The starting design is a 64-residue helical minibinder, and its target is a HicB-like antitoxin domain-containing protein from Candidatus Berkelbacteria.

Here is the target: MRNSYKKGNITVFVYPENSKFIGVCLELDIVEEGNNLEQVKNILSDAVKTHVEIVIKNKLSKNLLNRPAPKEYWDRFFSYLATIKQMKKNVMQQEVQPTLVSTIPFGSLTPC

And here is the binder: MKVKIKESVFESLIRGIKEQAEESDEAAREAYKSLEKLAEIVKNDPELYDATKKIAKAVGKRLS

Predicted starting complex, target first:
């Protein structure tokens, strides 16, 4: 779906990779890394908020709200969702590494 | 601008604007306007300001 100045959503996906955590905003092509999930979550959320504020407040191109991350991040995200869906059908134990998915509506990012 | 923009945010904005500039002459004119606005936003950060102005100059050169 295409985001606009007043309506849209962004997805924050944080996952472990090797000895670090990687966070990606799938719709804004923002990638952060850090030492733990909470750190990356906070850094990425702040970056997303800043990006959206800059674009909307300064009336930059709406295309800047629709900058999908590289395909590899989308593939990983959808693979994670499929795994979680299977686990919700109670397929035994979850050996899921620390992973965070958060969907943020634009209304919560751009105070008027 | 009140605070320093993170490098990740600046890079995402710049990549998007550069891609826009390559779509058409009309899109390049809009990208140039966005770069002028971005320069004003980052004017108190010399490194980002210089980078933004350099890119704006390149886009403007292609429009002439």

Every structure is computed, and every statement about binding is inferred from those models, with nothing measured.

The binder lays its first helix against the target. Its Val9 and Leu13, with Ile5 from the preceding loop, cover target Ala47, His51 and Ile54, and its Ile17 rests on target Leu64. Along a polar edge, binder Ser8 and Ser12 hydrogen-bond to target Glu32 and the Leu28 backbone, respectively, while binder Arg15 and Glu19 form salt bridges with target Asp29 and Arg67. From the second helix, binder Lys37 and Ile41 meet the target stretch from Asn58 to Leu60. Each round makes substitutions in the best design so far and is judged against it.

Round one is R15Y+Q20T+S34L, and predicted affinity falls sharply. Tyrosine removes the charge that paired binder Arg15 with target Asp29, while the other two positions started out only grazing the target loop around Ser61. The variant has no reliable modelled placement, so we cannot tell which change does the harm.

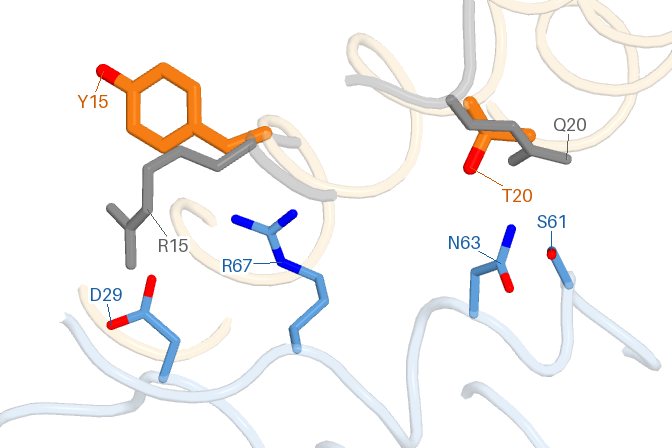
R15Y and Q20T, with old side chains gray, new ones orange, and target Asp29, Ser61, Asn63 and Arg67 blue. The close-ups each come from a single predicted structure, whose polar contacts are dashed; the text follows the consensus of the predictions, so the two can differ.

Round two, I5Q+S12N+L13R, scores far below the start. Binder Ile5 and Leu13 both lay against target Ile54, and Ser12 bonded to the target backbone. The new arrangement is uncertain, but putting polar and charged groups onto a hydrophobic patch is a plausible cost.

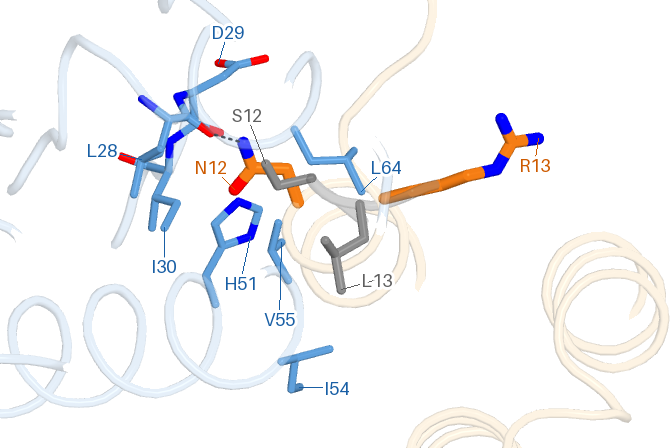
S12N and L13R beside target Leu28, Asp29, His51, Ile54 and Leu64.

In round three, E19T+K37Y is predicted to weaken binding. Threonine cannot replace the salt bridge from binder Glu19 to target Arg67, and tyrosine may fit poorly where binder Lys37 reached the backbone of target Asn58 and Lys59. Without a trustworthy pose, both explanations remain guesses.

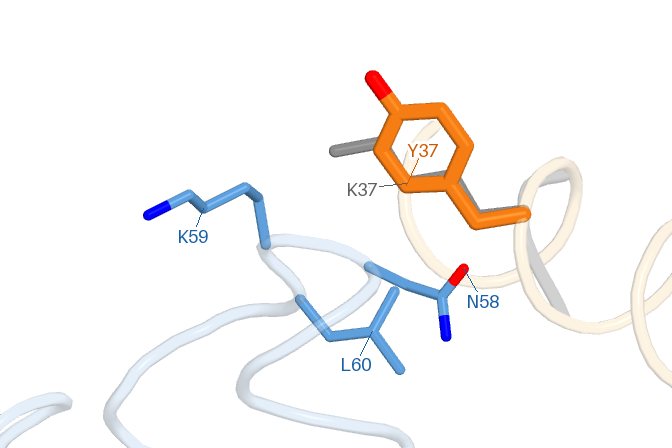
K37Y beside target Asn58, Lys59 and Leu60.

Round four brings L13F+R15T, and a large fall in predicted affinity. Phenylalanine keeps binder position 13 hydrophobic but may be too bulky against target His51 and Ile54, while threonine gives up the charge facing target Asp29. No dependable complex emerges to separate these possibilities.

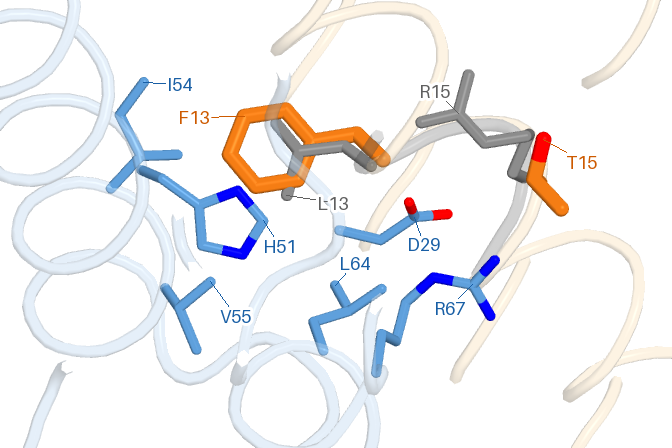
L13F and R15T with target Asp29, His51, Ile54 and Arg67.

Round five, R15N+Y49G, scores about level with the start, which we keep. Binder Asn15 loses both the salt bridge and the backbone hydrogen bond to target Asp29, and position 49, in the third helix, has no lasting target contact either way. So the Asp29 pairing looks dispensable here. Its loss may be offset by relief from the like charge of target Arg67, or by new contacts, such as binder Gln20 bonding to target Ser61.

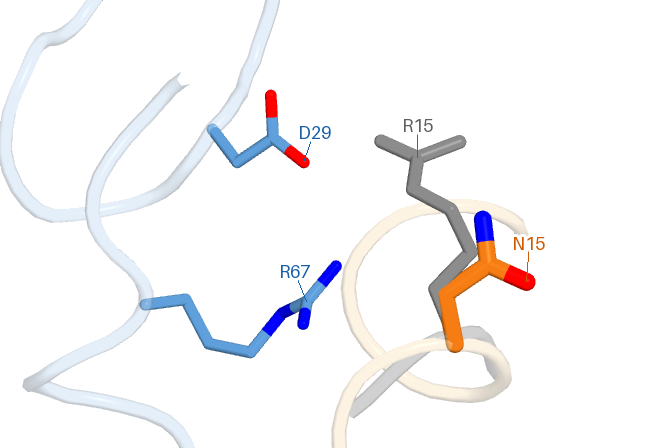
R15N with target Asp29 and Arg67.

With E11R+I17L in round six, predicted affinity rises. Binder Leu17 sits on target Leu64, as isoleucine did, and position 11 makes no stable contact before or after. Around them, binder Leu13 shifts from target Ile54 to Leu64, binder Gln20 engages target Ser61 and Asn63, and binder Arg15 loses its backbone hydrogen bond. Leucine's different branching may let the helix settle differently, though neither substitution is tested alone. We carry both forward.

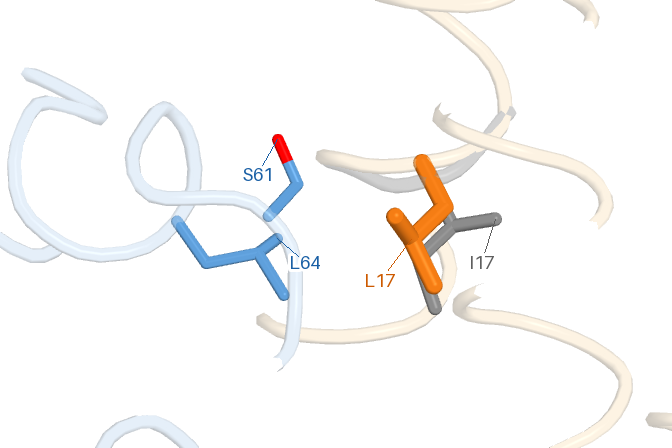
I17L next to target Ser61 and Leu64.

Round seven tries L13N+E23N, which scores far below the best design so far. Binder Glu23 had no regular partner on the target, whereas Leu13 was nestled against target His51 and Leu64. That points to the loss of hydrophobic surface at position 13, although the variant cannot be placed with confidence.

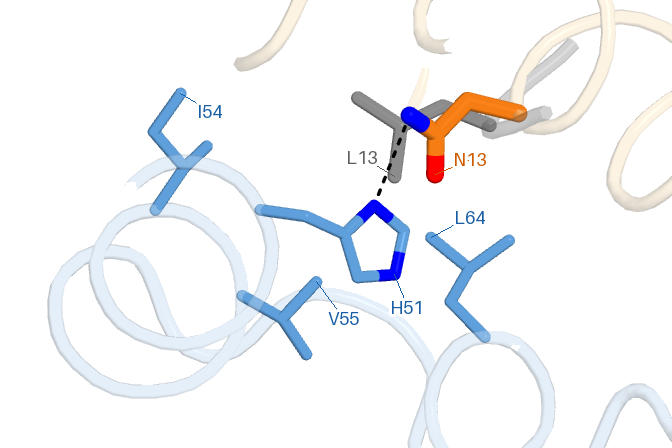
L13N among target His51, Ile54, Val55 and Leu64.

Round eight is K6R+S12K+E23D, and it is predicted to weaken binding greatly. The binder adopts a different pose, with its residue 6 switching salt bridges from target Glu32 to Asp29 and its residue 23 still unengaged. Where binder Ser12 bonded to the target Leu28 backbone, Lys12 lies on target Leu64, near the like charge of Arg67. A long, positive side chain may simply not suit the original site.

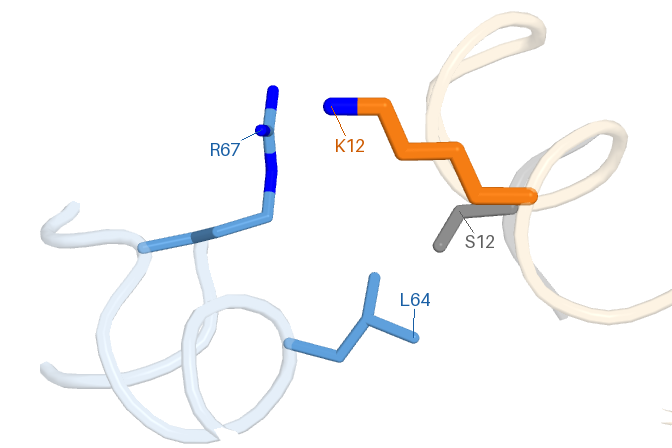
S12K with target Leu64 and Arg67, the old binder laid onto the new pose.

Round nine makes a single substitution, S12T, and scores above the best design so far. The serine's hydrogen bond to target Leu28 disappears, and threonine only brushes target Leu28, Asp29, Ile30 and His51. Meanwhile binder Leu13 moves back from target Leu64 to Ile54, binder Arg15 regains the target Asp29 backbone, and binder Glu23 pairs with target Arg67, though the Ser8 bond to target Glu32 is lost. Threonine's extra methyl group may adjust how the helix sits, but no single contact explains the gain. Thr12 stays.

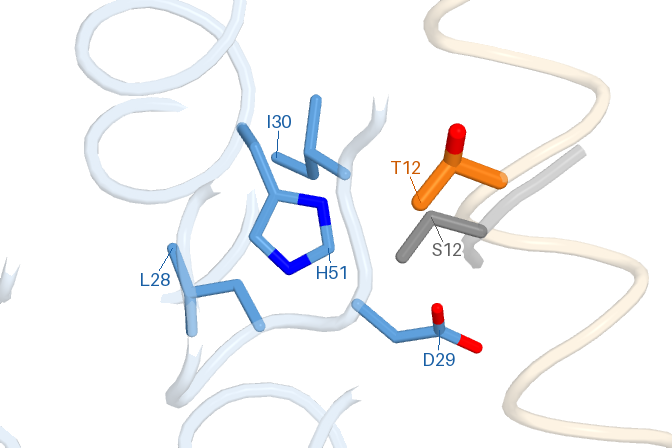
S12T beside target Leu28, Asp29, Ile30 and His51.

In round ten, K6N leaves predicted affinity essentially unchanged. This binder loop lysine was only skimming target Asp46, and asparagine finds no steady partner, so there seems little to lose. Binder Ser8 recovers its bond to target Glu32 without evident benefit, and we keep Lys6.

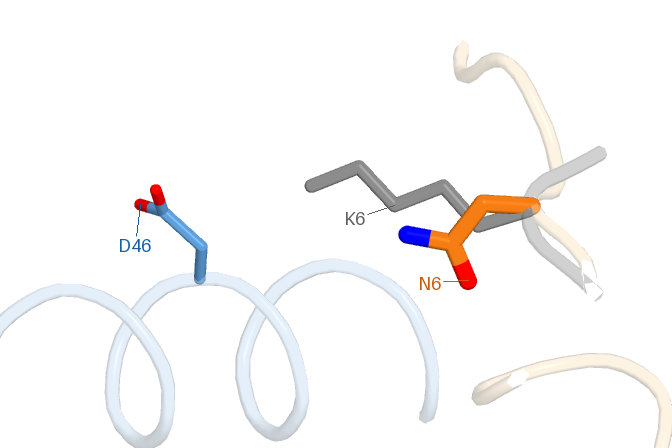
K6N near target Asp46.

Round eleven is L13M+L17Q, and predicted affinity falls. Binder Met13 keeps target His51 and Ile54 and also reaches Leu60, while binder Gln17 still lies against target Leu64. Packing even spreads elsewhere, so the contacts alone do not explain the fall. Perhaps a polar amide is a poor partner for leucine, or flexible methionine costs more to hold still.

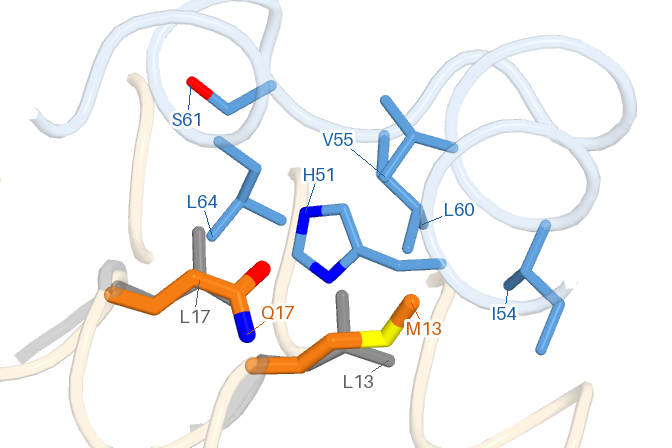
L13M and L17Q with target His51, Ile54, Leu60 and Leu64.

V9N+Q20S+E30N, in round twelve, scores far below the best design so far. Binder Val9 had rested on target Thr50, and binder Gln20 and Glu30 had both hydrogen-bonded to target Ser61. Now the binder sits differently, with Asn9 disengaged and Ser20 and Asn30 making only glancing contact. Loosening the hydrophobic patch and the loop contacts together probably leaves too little to hold the old orientation.

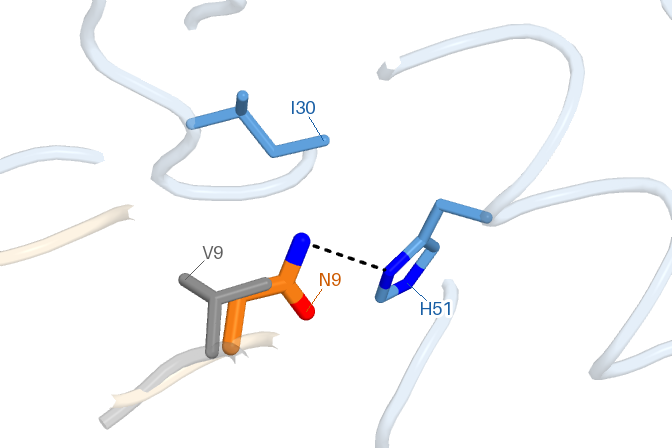
V9N with target Ile30 and His51, the old binder laid onto the new pose.

Round thirteen tests G16Y, and predicted affinity falls steeply. Binder Gly16 hardly met target Leu64 and Arg67, whereas tyrosine presses on both and on His51, and bonds to the target backbone at Leu28 and Asp29. But binder Leu13 loses target Ile54, binder Arg15 loses its backbone bond, and binder Glu23 loses its salt bridge. The likely lesson is that a big ring here makes its own contacts at its neighbours' expense.

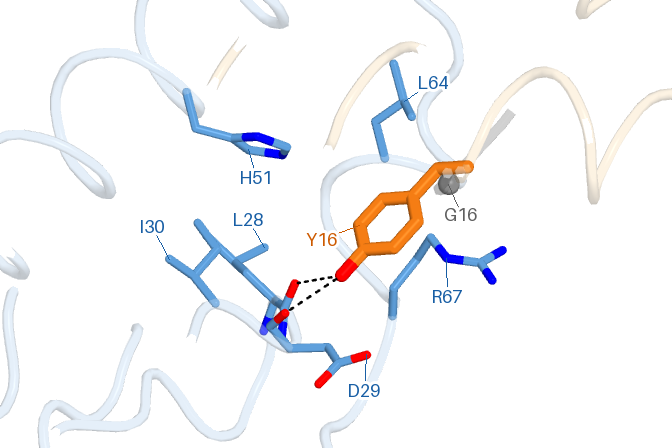
G16Y among target Leu28, Asp29, His51, Leu64 and Arg67.

Round fourteen combines T12R+G16R+L38Y and is predicted to weaken binding. In place of light contacts, binder Arg12 forms a salt bridge with target Glu32, and binder Arg16 bonds to the target backbone at Leu28 and Asp29. However, Arg16 also approaches the positive target Arg67, and binder Arg15 lets go of target Asp29. Binder position 38 stays at the fringe of target Leu60. Crowding and repulsion may outweigh the new bonds.

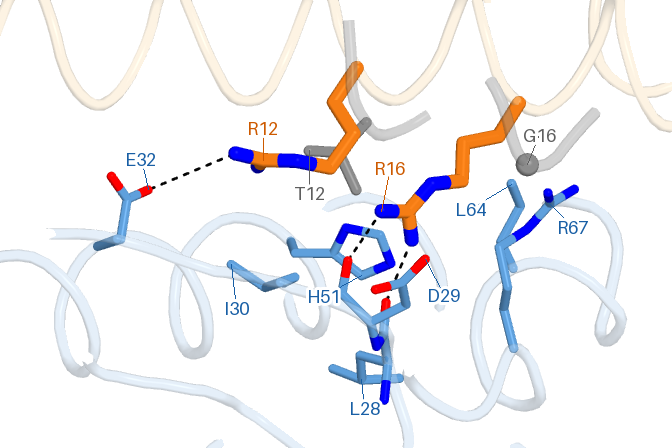
G16R and T12R with target Leu28, Asp29, Ile30, Glu32, Leu64 and Arg67.

For round fifteen we have S34H+K37S, and predicted affinity falls a long way. Binder Ser34 and Lys37 both leaned on target Leu60, while bonding to the target backbone at Ser61 and Lys59, respectively. Histidine may be too large for the first job and serine too short for the second, but there is no convincing pose in which to check.

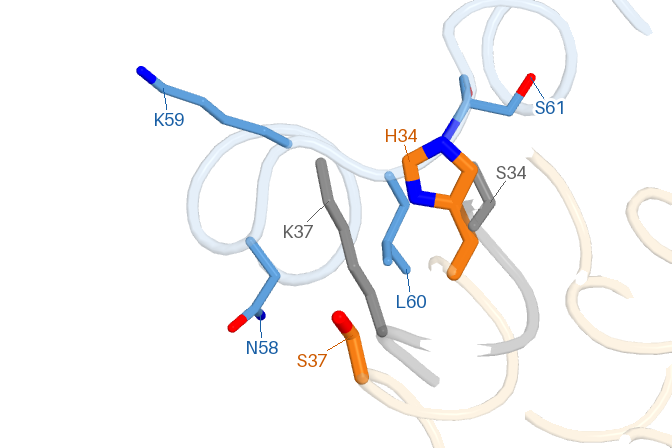
S34H and K37S along target Asn58, Lys59, Leu60 and Ser61.

Round sixteen, T12N+R15H, scores below the best design so far. Binder Asn12 makes much the same faint contacts as threonine, but His15 gives up target Asp29, and binder Glu23 parts from target Arg67. Since losing Arg15 was tolerated in round five, suspicion leans toward position 12, though both the replacement and the background differ here.

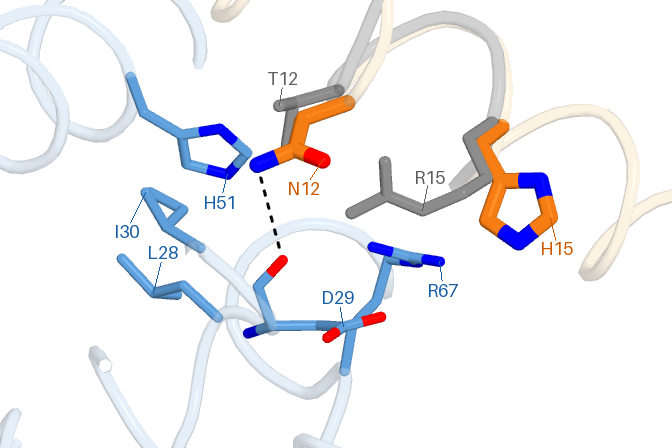
T12N and R15H beside target Leu28, Asp29, Ile30, His51 and Arg67.

In round seventeen, L13Q+E19Y+Q20D is predicted to weaken binding. Binder Gln13 hydrogen-bonds to target His51 but leaves Ile54. The salt bridges from binder positions 19 and 23 to target Arg67 give way to one from binder Asp20, with Tyr19 lying against the arginine, and binder Glu30 releases target Ser61. The new polar bonds may not repay the cost of stripping water from these groups.

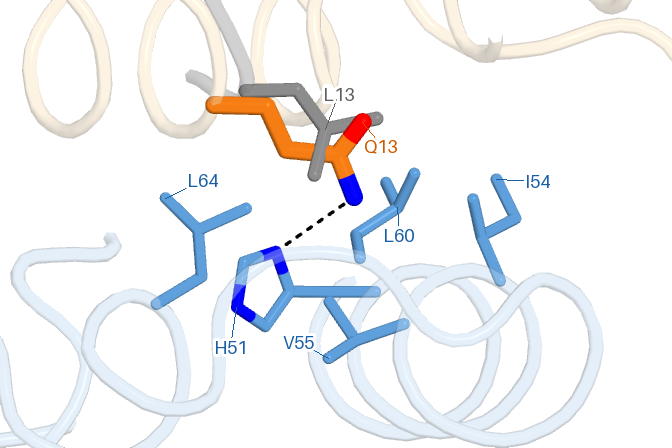
L13Q among target His51, Ile54, Val55, Leu60 and Leu64.

Round eighteen is I5V, and predicted affinity holds about steady. Valine is one carbon smaller but meets target Ile54 just as isoleucine did, suggesting that either branched hydrophobic residue serves in this binder loop. We stay with Ile5.

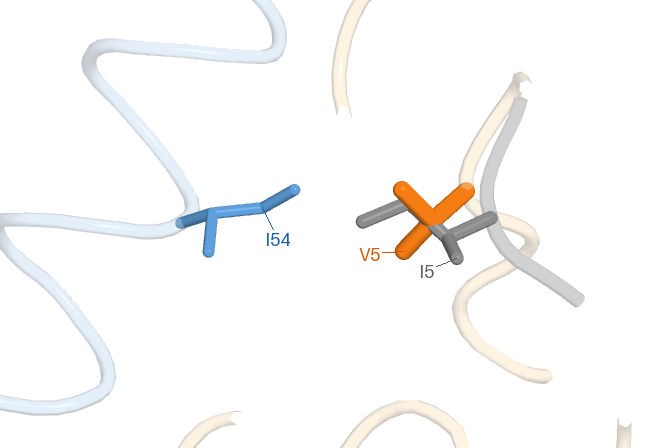
I5V next to target Ile54.

Round nineteen, Q20L+D25L+I41V, is predicted to strengthen binding. Binder Leu20 gives up glutamine's hydrogen bond to target Ser61 but stays against Asn63. Binder Val41 keeps the contact with target Asn58, binder position 25 still has no stable partner, and binder Val9 regains target His51. Leucine may be cheaper to bury than glutamine, but the credit belongs to the three substitutions together, and all are kept.

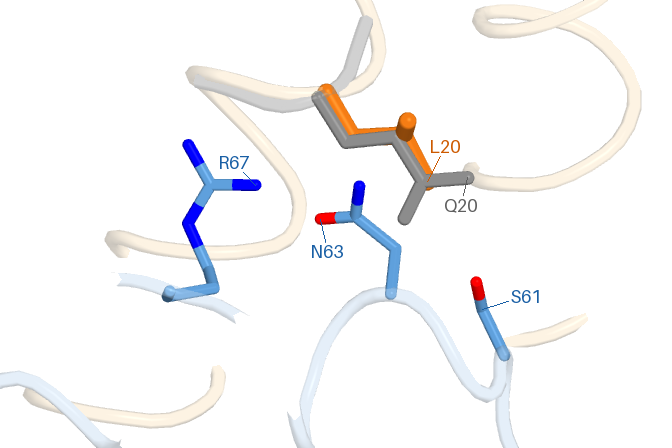
Q20L with target Ser61, Asn63 and Arg67.

That gives us the overall best design, E11R+S12T+I17L+Q20L+D25L+I41V, which scores far above the start and has a confidently predicted interface.

Its sequence is: MKVKIKESVFRTLIRGLKELAEESLEAAREAYKSLEKLAEVVKNDPELYDATKKIAKAVGKRLS

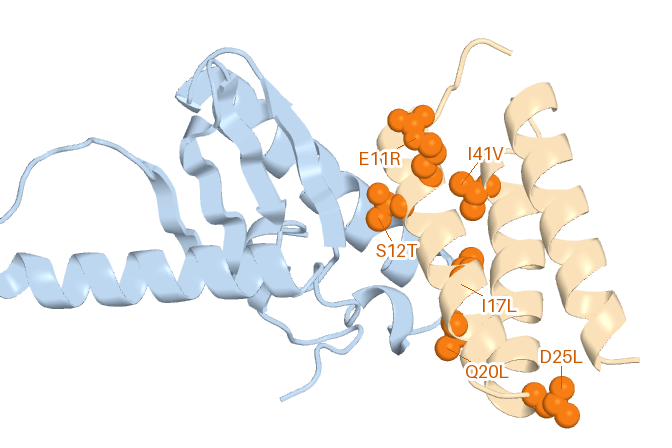
The whole final complex, target pale blue and binder pale orange, with side chains that differ from the start as orange spheres.

So what does this target want? The predictions favor a stripe of medium-sized aliphatic side chains on the binder: isoleucine or valine at position 5 against target Ile54, Val9 against target Ala47, Thr50 and His51, Leu13 against target His51 and Ile54, and Leu17 against target Leu64. Binder Leu20 extends that stripe to target Asn63. Beside it, they favor compact binder residues, with threonine at 12 and glycine at 16 each supported by a single substitution.

The favored design also holds the target loop from Lys59 to Ser61 through binder Glu30, Ser34 and Lys37, with binder Val41 on target Asn58. Binder Lys6, Arg15 and Glu19 offer opposite charges to target Asp46, Asp29 and Arg67, though the first two looked replaceable when changed to asparagine.

The predictions argue against bulk at binder position 16 and, on the weaker evidence of combined substitutions, against long positive side chains at 12, polar residues at 9, 13 or 17, and replacing Ser34 and Lys37 together. An added contact, in these models, is no guarantee of higher predicted affinity.